The binder covers a mostly helical surface of the Clostridium flagellar protein FliT, where hydrophobic side chains lie among acidic and basic ones. It is a 123-residue nanobody, and each variant below is compared with the incumbent, the best design up to that point. All structures and effects on binding are computed rather than measured, so they may be mistaken.

Target sequence: MNNEMERYKELSKSMLDALEKEDYDEFDSLLYKRQEIIDSFTENNDSDYFEVLYDKYDIKSIDMKMKRLLRKYIENTKTEIKEYKLKMQSNESYISVKKENINIFSKRV

Starting nanobody: EVQLVESGGGLVQPGGSLRLSCAASGFPFFLYAMSWVRQAPGKGLEWVATIRDFDAITDYVDSVKGRFTISRDNAKKSLYLQMNSLRAEDTAVYYCAAVNEFLRLGGGGFDYRGQGTLVTVSS

The two are predicted to dock like this:
Amino acid sequence: MNNEMERYKELSKSMLDALEKEDYDEFDSLLYKRQEIIDSFTENNDSDYFEVLYDKYDIKSIDMKMKRLLRKYIENTKTEIKEYKLKMQSNESYISVKKENINIFSKRV
Amino acid sequence: EVQLVESGGGLVQPGGSLRLSCAASGFPFFLYAMSWVRQAPGKGLEWVATIRDFDAITDYVDSVKGRFTISRDNAKKSLYLQMNSLRAEDTAVYYCAAVNEFLRLGGGGFDYRGQGTLVTVSS
Repeated sequence: MNNEMERYKELSKSMLDALEKEDYDEFDSLLYKRQEIIDSFTENNDSDYFEVLYDKYDIKSIDMKMKRLLRKYIENTKTEIKEYKLKMQSNESYISVKKENINIFSKRV
Repeated sequence: EVQLVESGGGLVQPGGSLRLSCAASGFPFFLYAMSWVRQAPGKGLEWVATIRDFDAITDYVDSVKGRFTISRDNAKKSLYLQMNSLRAEDTAVYYCAAVNEFLRLGGGGFDYRGQGTLVTVSS
């Protein structure tokens, strides 16, 4: 139990490092291994005990850093998609059967 | 065994109110962002509202802002949706859903979803 939470914390730190490097393949691999630990507690009906250990080992601070970074990357990706759509429109790669008063693509992802 | 059990649906007149509940068990509820999604007759799923884990920041689809309030109680492992000023277009099956943000980014994530509770808004 305690050895599993030390490994959970180590995996969490490694996940943060992978996310900072934008190594999403490594992040996914580590996430899978970390999820196996959660599944083990769940299968043994120890989810409440997992929550106690999660607090004891101060995992929340690591997870919050990762969540902040993840949300930043998601917002940056939405911005990049918007810029790509605007470029497609201005490059006449947009093919229209007839150009009329059209609310084309302009406010959506 | 993971369970999400919705309740509180029913028939209500336009302008009325309902409070939906979702009881969660079998997974570490506190780690999950919780959402309400709905499916109107003959339509696909529509995201309605989310409340985040830890900081409990909420977000809503524009059509329900100011009318619906999402909340959670981690001690009771419960999710709620207070629906006020209901309209006919709010008629749908409402589902409780649990999402782990890390699993969603990785693309191999697992979402839990309940069986749904029917809300009918009709005069």

Residues are numbered sequentially along each chain, without an antibody numbering scheme.

What does R52K do in the binder's CDR2?

Result: The modelled interaction stays about the same, and the starting design remains the incumbent. Binder R52 rests against target R71, bringing two positive charges together. Lysine gives up that packing but keeps the like charge nearby, and the shifted pose loses a salt bridge from binder E101 to target R71.

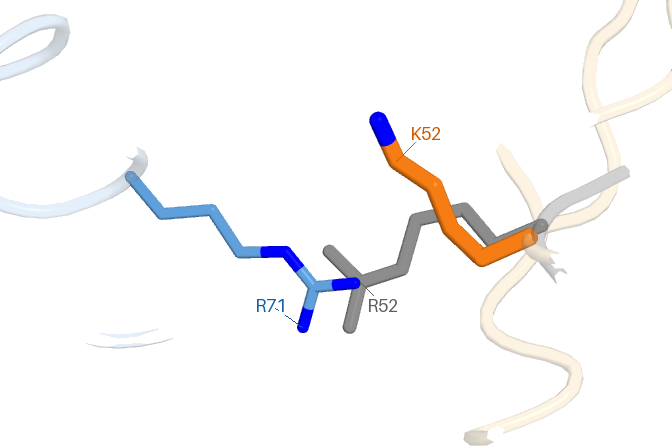
R52K beside target R71, with the old side chain gray, the new one orange and target residues blue. In every panel, a dashed line is a polar contact in that particular model; some don't hold up in repeat predictions, and the text doesn't count them.

How does G106N in CDR3 fare?

Result: There is little difference in the modelled interaction, so the change is set aside. Glycine has no stable contact, whereas asparagine lies against target D28 and hydrogen-bonds to it as the pose moves. A new hydrogen bond may barely repay the cost of displacing water.

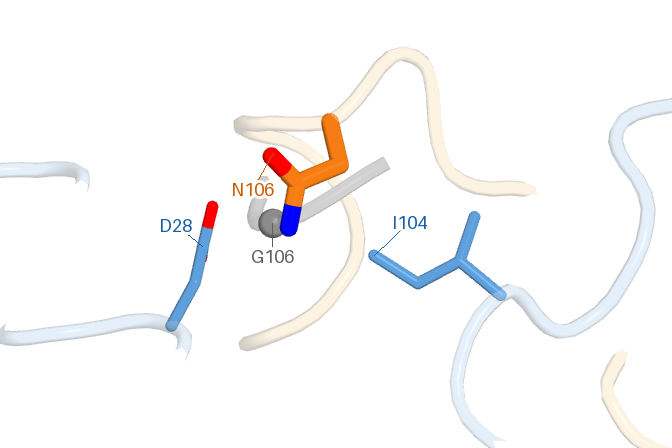
G106N with target D28 and I104.

What happens with G26Y+F30L in CDR1?

Result: The modelled interaction gets weaker, and neither change is kept. In the incumbent, binder G26 grazes target T42, while binder F30 sits against target F50, E51 and Y54. The variant cannot be placed reliably, so its contacts are unknown. Losing an aromatic ring is a plausible cause, but the tyrosine could also be responsible.

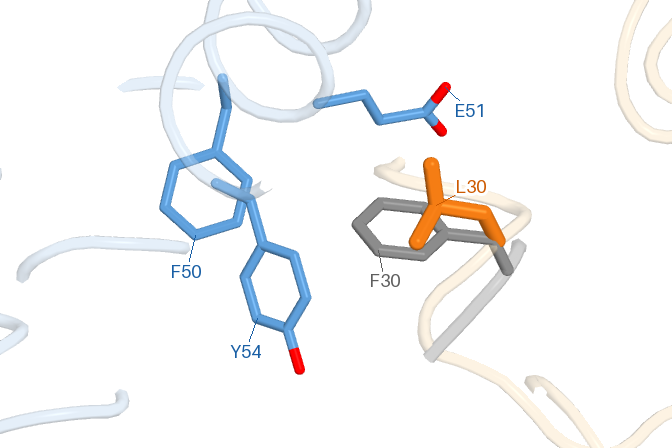
F30L with target F50, E51 and Y54.

What about an aromatic ring in CDR3, G106F?

Result: The modelled interaction holds level, and the incumbent stands. In a shifted pose, phenylalanine reaches target Y24, F27 and L70, where glycine has no lasting partner. The contacts do not explain why this added packing brings no gain.

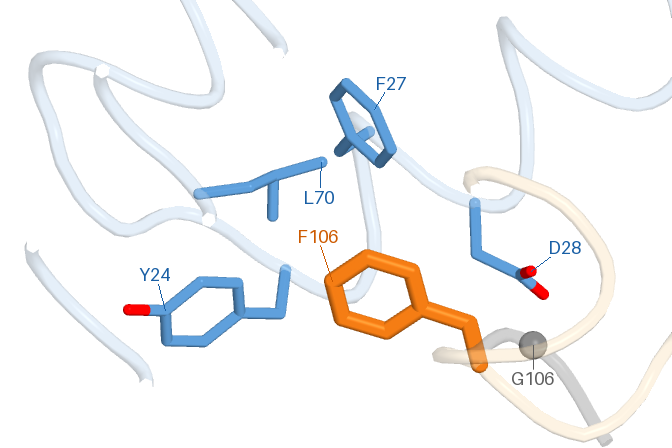
G106F with target Y24, F27, D28 and L70, the old binder laid onto the new pose.

What follows from R52S in CDR2?

Result: The modelled interaction gets much stronger, and this variant becomes the incumbent. Small, neutral serine only brushes target R71. Since lysine keeps the charge and brings no gain, relief of repulsion is a likely reason, perhaps along with reduced crowding. The pose also adjusts: binder P28 gains target S47 and F50, and binder L31 gains target I38. In exchange, binder F54 leaves target Y54, binder F102 leaves target F27, and binder E101 loses its salt bridge to target K67.

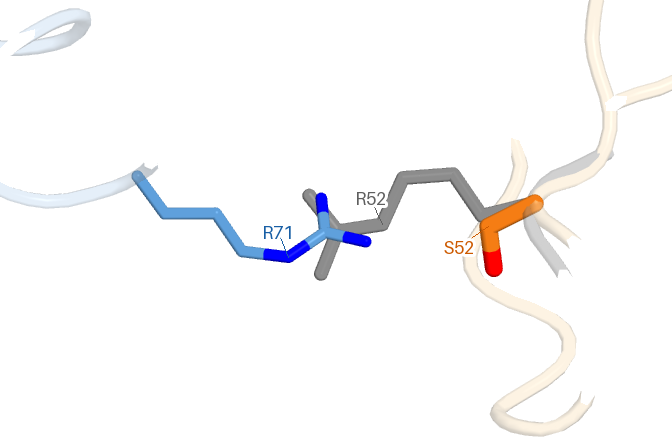
R52S beside target R71, with the old binder superimposed on the new pose.

How does G26Q+F54W, spanning CDR1 and CDR2, compare?

Result: This pair weakens the modelled interaction and is dropped. Glutamine skims target T42 and S47, as glycine does, and also N45. Tryptophan keeps the phenylalanine's contacts with target K60, M64 and K67 and adds D63. The pose moves, but these contacts reveal no clear culprit.

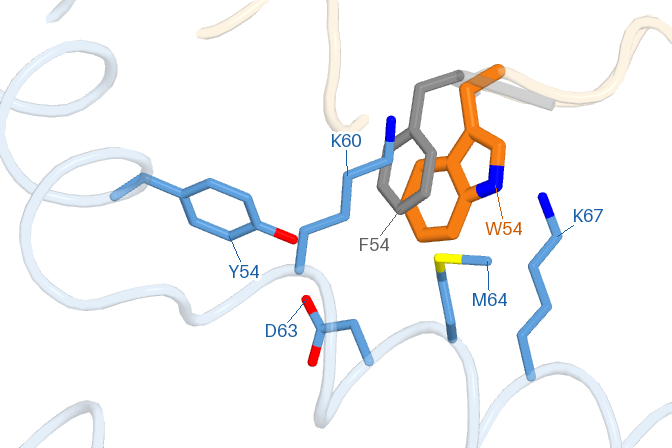
F54W with target Y54, K60, D63, M64 and K67.

What is the effect of G106L+D111M in CDR3?

Result: The modelled interaction gets stronger, and both changes join R52S in the incumbent. Neither original residue touches the target consistently. Leucine now rests on target F27 and methionine lightly meets target Q35 and D39, while binder F54 slips off target K67. Added hydrophobic contact may help, as may removing a negative charge near target D39, but the two contributions cannot be separated.

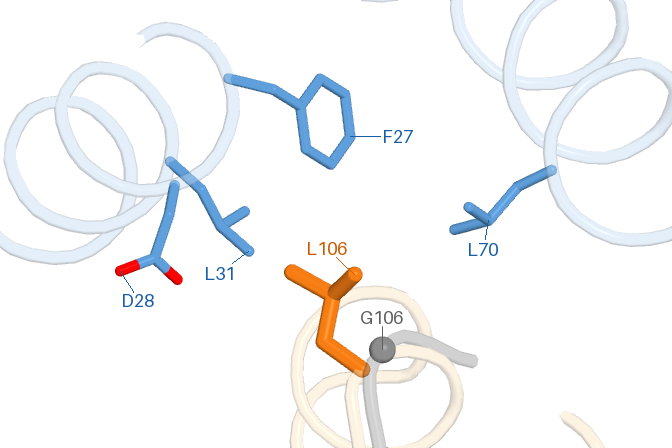
G106L with target F27, D28, L31 and L70.

Where does P28I+R104A, in CDR1 and CDR3, leave the design?

Result: The modelled interaction is weaker, so the incumbent stays. Isoleucine retains the proline's contacts with target S47 and F50 but loses I38. Alanine removes a positive charge near target R71 and makes no steady contact. The shifted pose breaks a backbone hydrogen bond between binder E1 and target N45, although binder F54 and F102 regain target K67 and F27, respectively. Any benefit from easing repulsion appears to be outweighed.

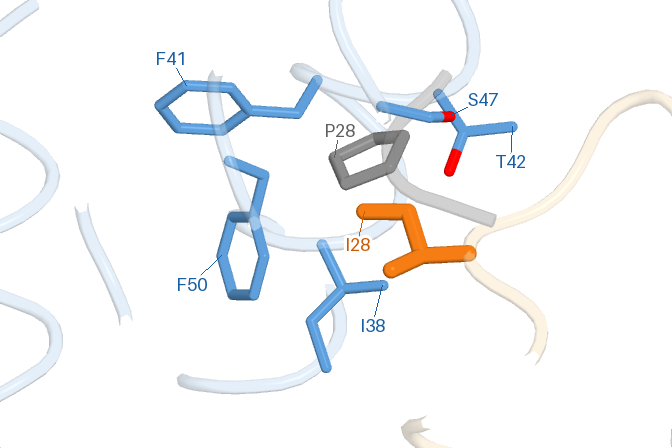
P28I with target I38, F41, T42, S47 and F50.

What does lengthening a CDR3 amide, N100Q, do?

Result: It strengthens the modelled interaction and is carried forward. Asparagine hydrogen-bonds to target Q35, whereas glutamine lies against both Q35 and I38. Binder E101 also recovers its salt bridge with target K67. The extra methylene probably provides the reach for a closer fit to this helix.

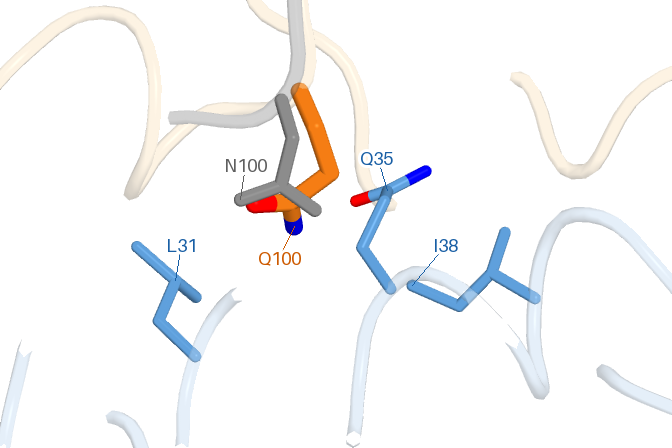
N100Q with target L31, Q35 and I38.

Does F27Y in the binder's CDR1 matter?

Result: The modelled interaction is essentially unchanged, and phenylalanine stays. Although the pose shifts, either ring only grazes target T42 and S47, which seems to leave the added hydroxyl little to do.

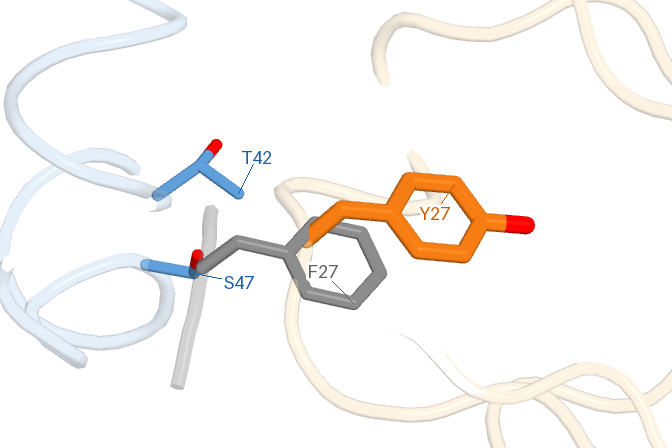
Binder F27Y with target T42 and S47.

How does a charge in CDR3, L103K, play out?

Result: The modelled interaction gets weaker, and leucine is retained. Binder L103 nestles against target L31, Y32 and Q35. Lysine keeps only L31 of these and forms a salt bridge with target D28. As the pose moves, binder L105 and M111 gain packing, but binder E1, Y32 and Q100 lose contacts with target N45, I38 and Q35, respectively. The salt bridge apparently cannot replace the leucine's fit.

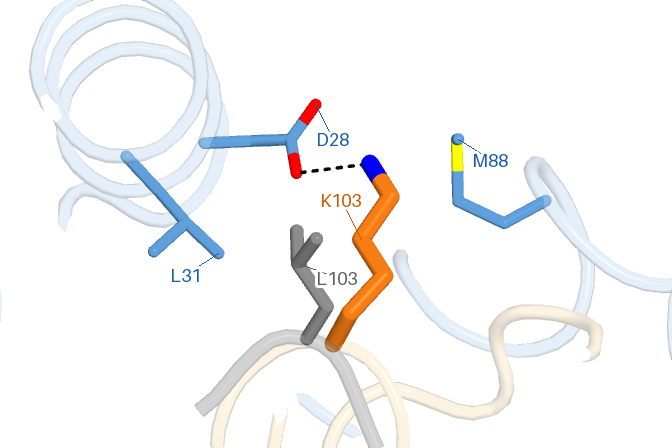
L103K with target D28, L31 and M88, the old binder overlaid on the new pose.

What comes of P28I+I57D, in CDR1 and CDR2?

Result: A weaker modelled interaction leaves the incumbent in place. Isoleucine meets target I38, S47 and F50, just as proline does, and aspartate trades packing against target R71 for a salt bridge. Binder D55 gains target M64, but binder E1, Y32 and Q100 lose the same contacts as with L103K. The cost may therefore lie in the altered pose, with neither change singled out.

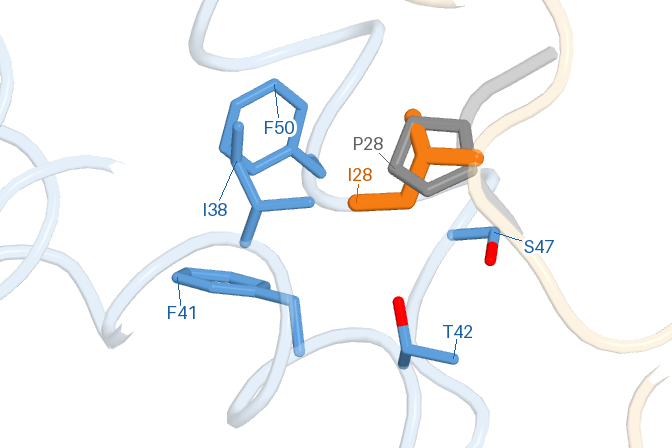
P28I among target I38, F41, T42, S47 and F50.

What if CDR3 carries F102K?

Result: The modelled interaction becomes much weaker, and the change is rejected. Binder F102 sits among target F27, L31, D63, M66, K67 and L70. Lysine keeps only D63 and L70, forming a salt bridge with the former but bringing its charge close to target R34. Binder Y32 and Q100 also lose packing in the shifted pose. This largely hydrophobic pocket seems poorly suited to a flexible, charged side chain.

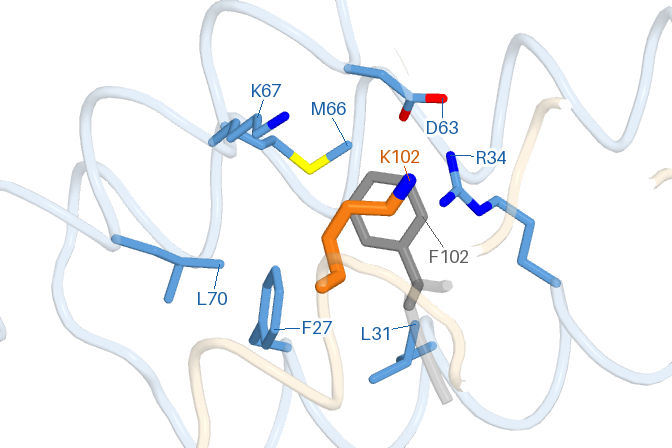
F102K with target F27, L31, R34, D63, M66, K67 and L70.

How does F102H+F110Y, both in CDR3, turn out?

Result: The pair greatly weakens the modelled interaction and is not adopted. Histidine hydrogen-bonds to target R34 and keeps L31, D63 and K67, but loses the hydrophobic F27, M66 and L70. Tyrosine gives up a faint contact with target V109, and binder Q100 leaves target I38. The smaller, more polar ring at 102 is the likelier cause, though it is not tested alone.

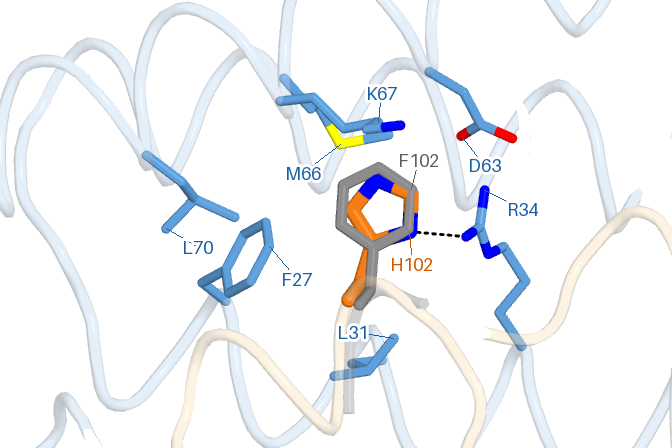
F102H with target F27, L31, R34, D63, M66, K67 and L70.

What do two aspartates, I57D+G109D, do in CDR2 and CDR3?

Result: The modelled interaction is about as strong as before, so the incumbent remains. Here binder D57 merely brushes target R71, where isoleucine packs, and binder D109 loses the glycine's glancing contacts with target K107 and V109. Both positions appear tolerant, which hints that P28I is the costly part of P28I+I57D.

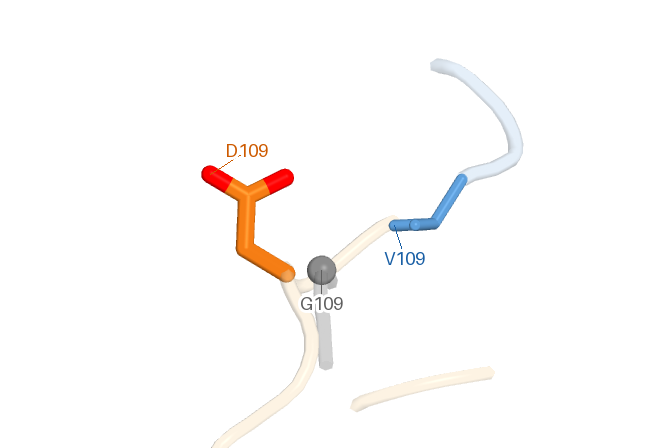
G109D with target V109.

What happens to CDR3 with Q100G+F102L?

Result: The modelled interaction gets far weaker, and both changes are discarded. Glycine abandons the glutamine's packing against target Q35 and I38. Leucine reaches target L31, M66 and K67 but not F27, D63 or L70. Binder L105 gains target K67, yet binder E101 loses its salt bridge there, and binder Y32 and L103 lose some packing. Hydrophobicity alone may be insufficient at 102, although the glycine could share the blame.

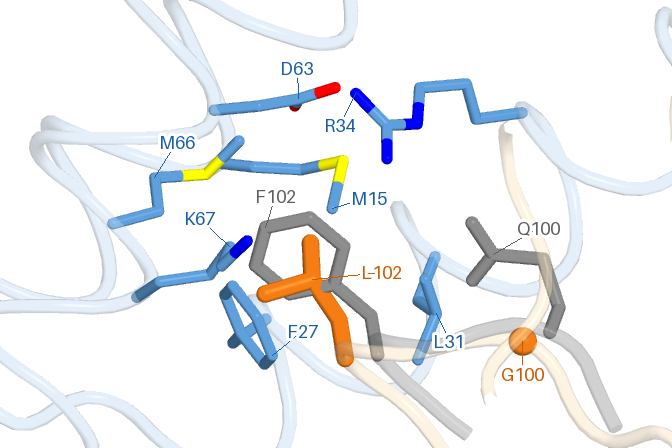
F102L and Q100G with target M15, F27, L31, R34, D63, M66 and K67.

How does P28Y in CDR1 compare?

Result: The modelled interaction is much weaker, and proline stays. Tyrosine keeps target I38, S47 and F50 and adds F41. However, the pose shifts, binder E1 loses its backbone hydrogen bond to target N45, and binder Y32 loses both its hydrogen bond to target Q35 and its packing against I38. The bulky ring may displace its neighbours, or the loop may need proline's rigidity.

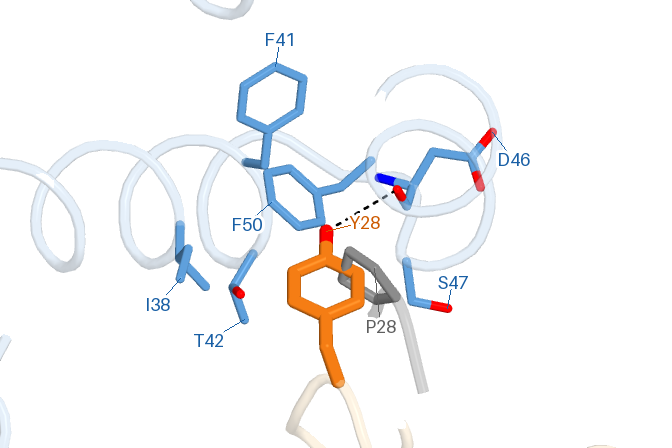
P28Y with target I38, F41, T42, D46, S47 and F50.

Which design is best overall?

It carries R52S+N100Q+G106L+D111M. Its modelled interaction is much stronger than that of the starting nanobody, and its interface is predicted with confidence.

Final sequence: EVQLVESGGGLVQPGGSLRLSCAASGFPFFLYAMSWVRQAPGKGLEWVATISDFDAITDYVDSVKGRFTISRDNAKKSLYLQMNSLRAEDTAVYYCAAVQEFLRLLGGGFMYRGQGTLVTVSS

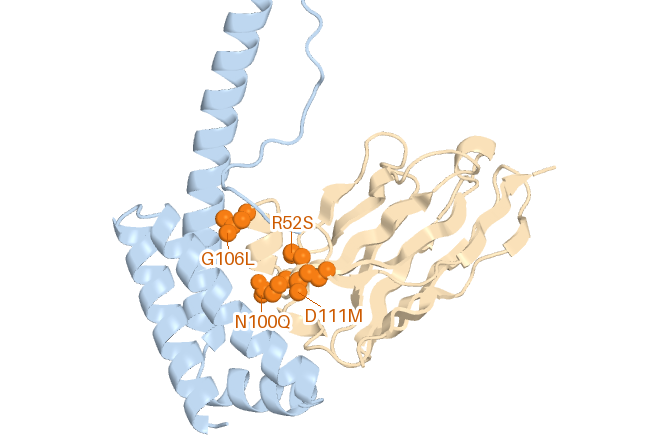
The whole final complex, with the target pale blue, the binder pale orange and side chains that differ from the start as orange spheres.

What does this target want from a binder?

The predictions favor a hydrophobic CDR3 patch over target F27, L31, M66 and L70, with phenylalanine at binder 102 and leucine at 103, supported by L105 and L106. Glutamine suits binder 100, against target Q35 and I38. Binder L106 and M111 are favored as a pair. In CDR1, compact proline is preferred at 28, while binder F30 and L31 cover target F50 and Y54, and binder Y32 meets target Q35 and I38.

Near basic target K67 and R71, the predictions favor a small, neutral residue at binder 52, with binder D53, D55 and E101 supplying salt bridges. Framework K77 pairs with target D48. The models argue against positive charge at binder 52, 102 or 103, a bulky ring at 28, and trading established packing for a new salt bridge or hydrogen bond.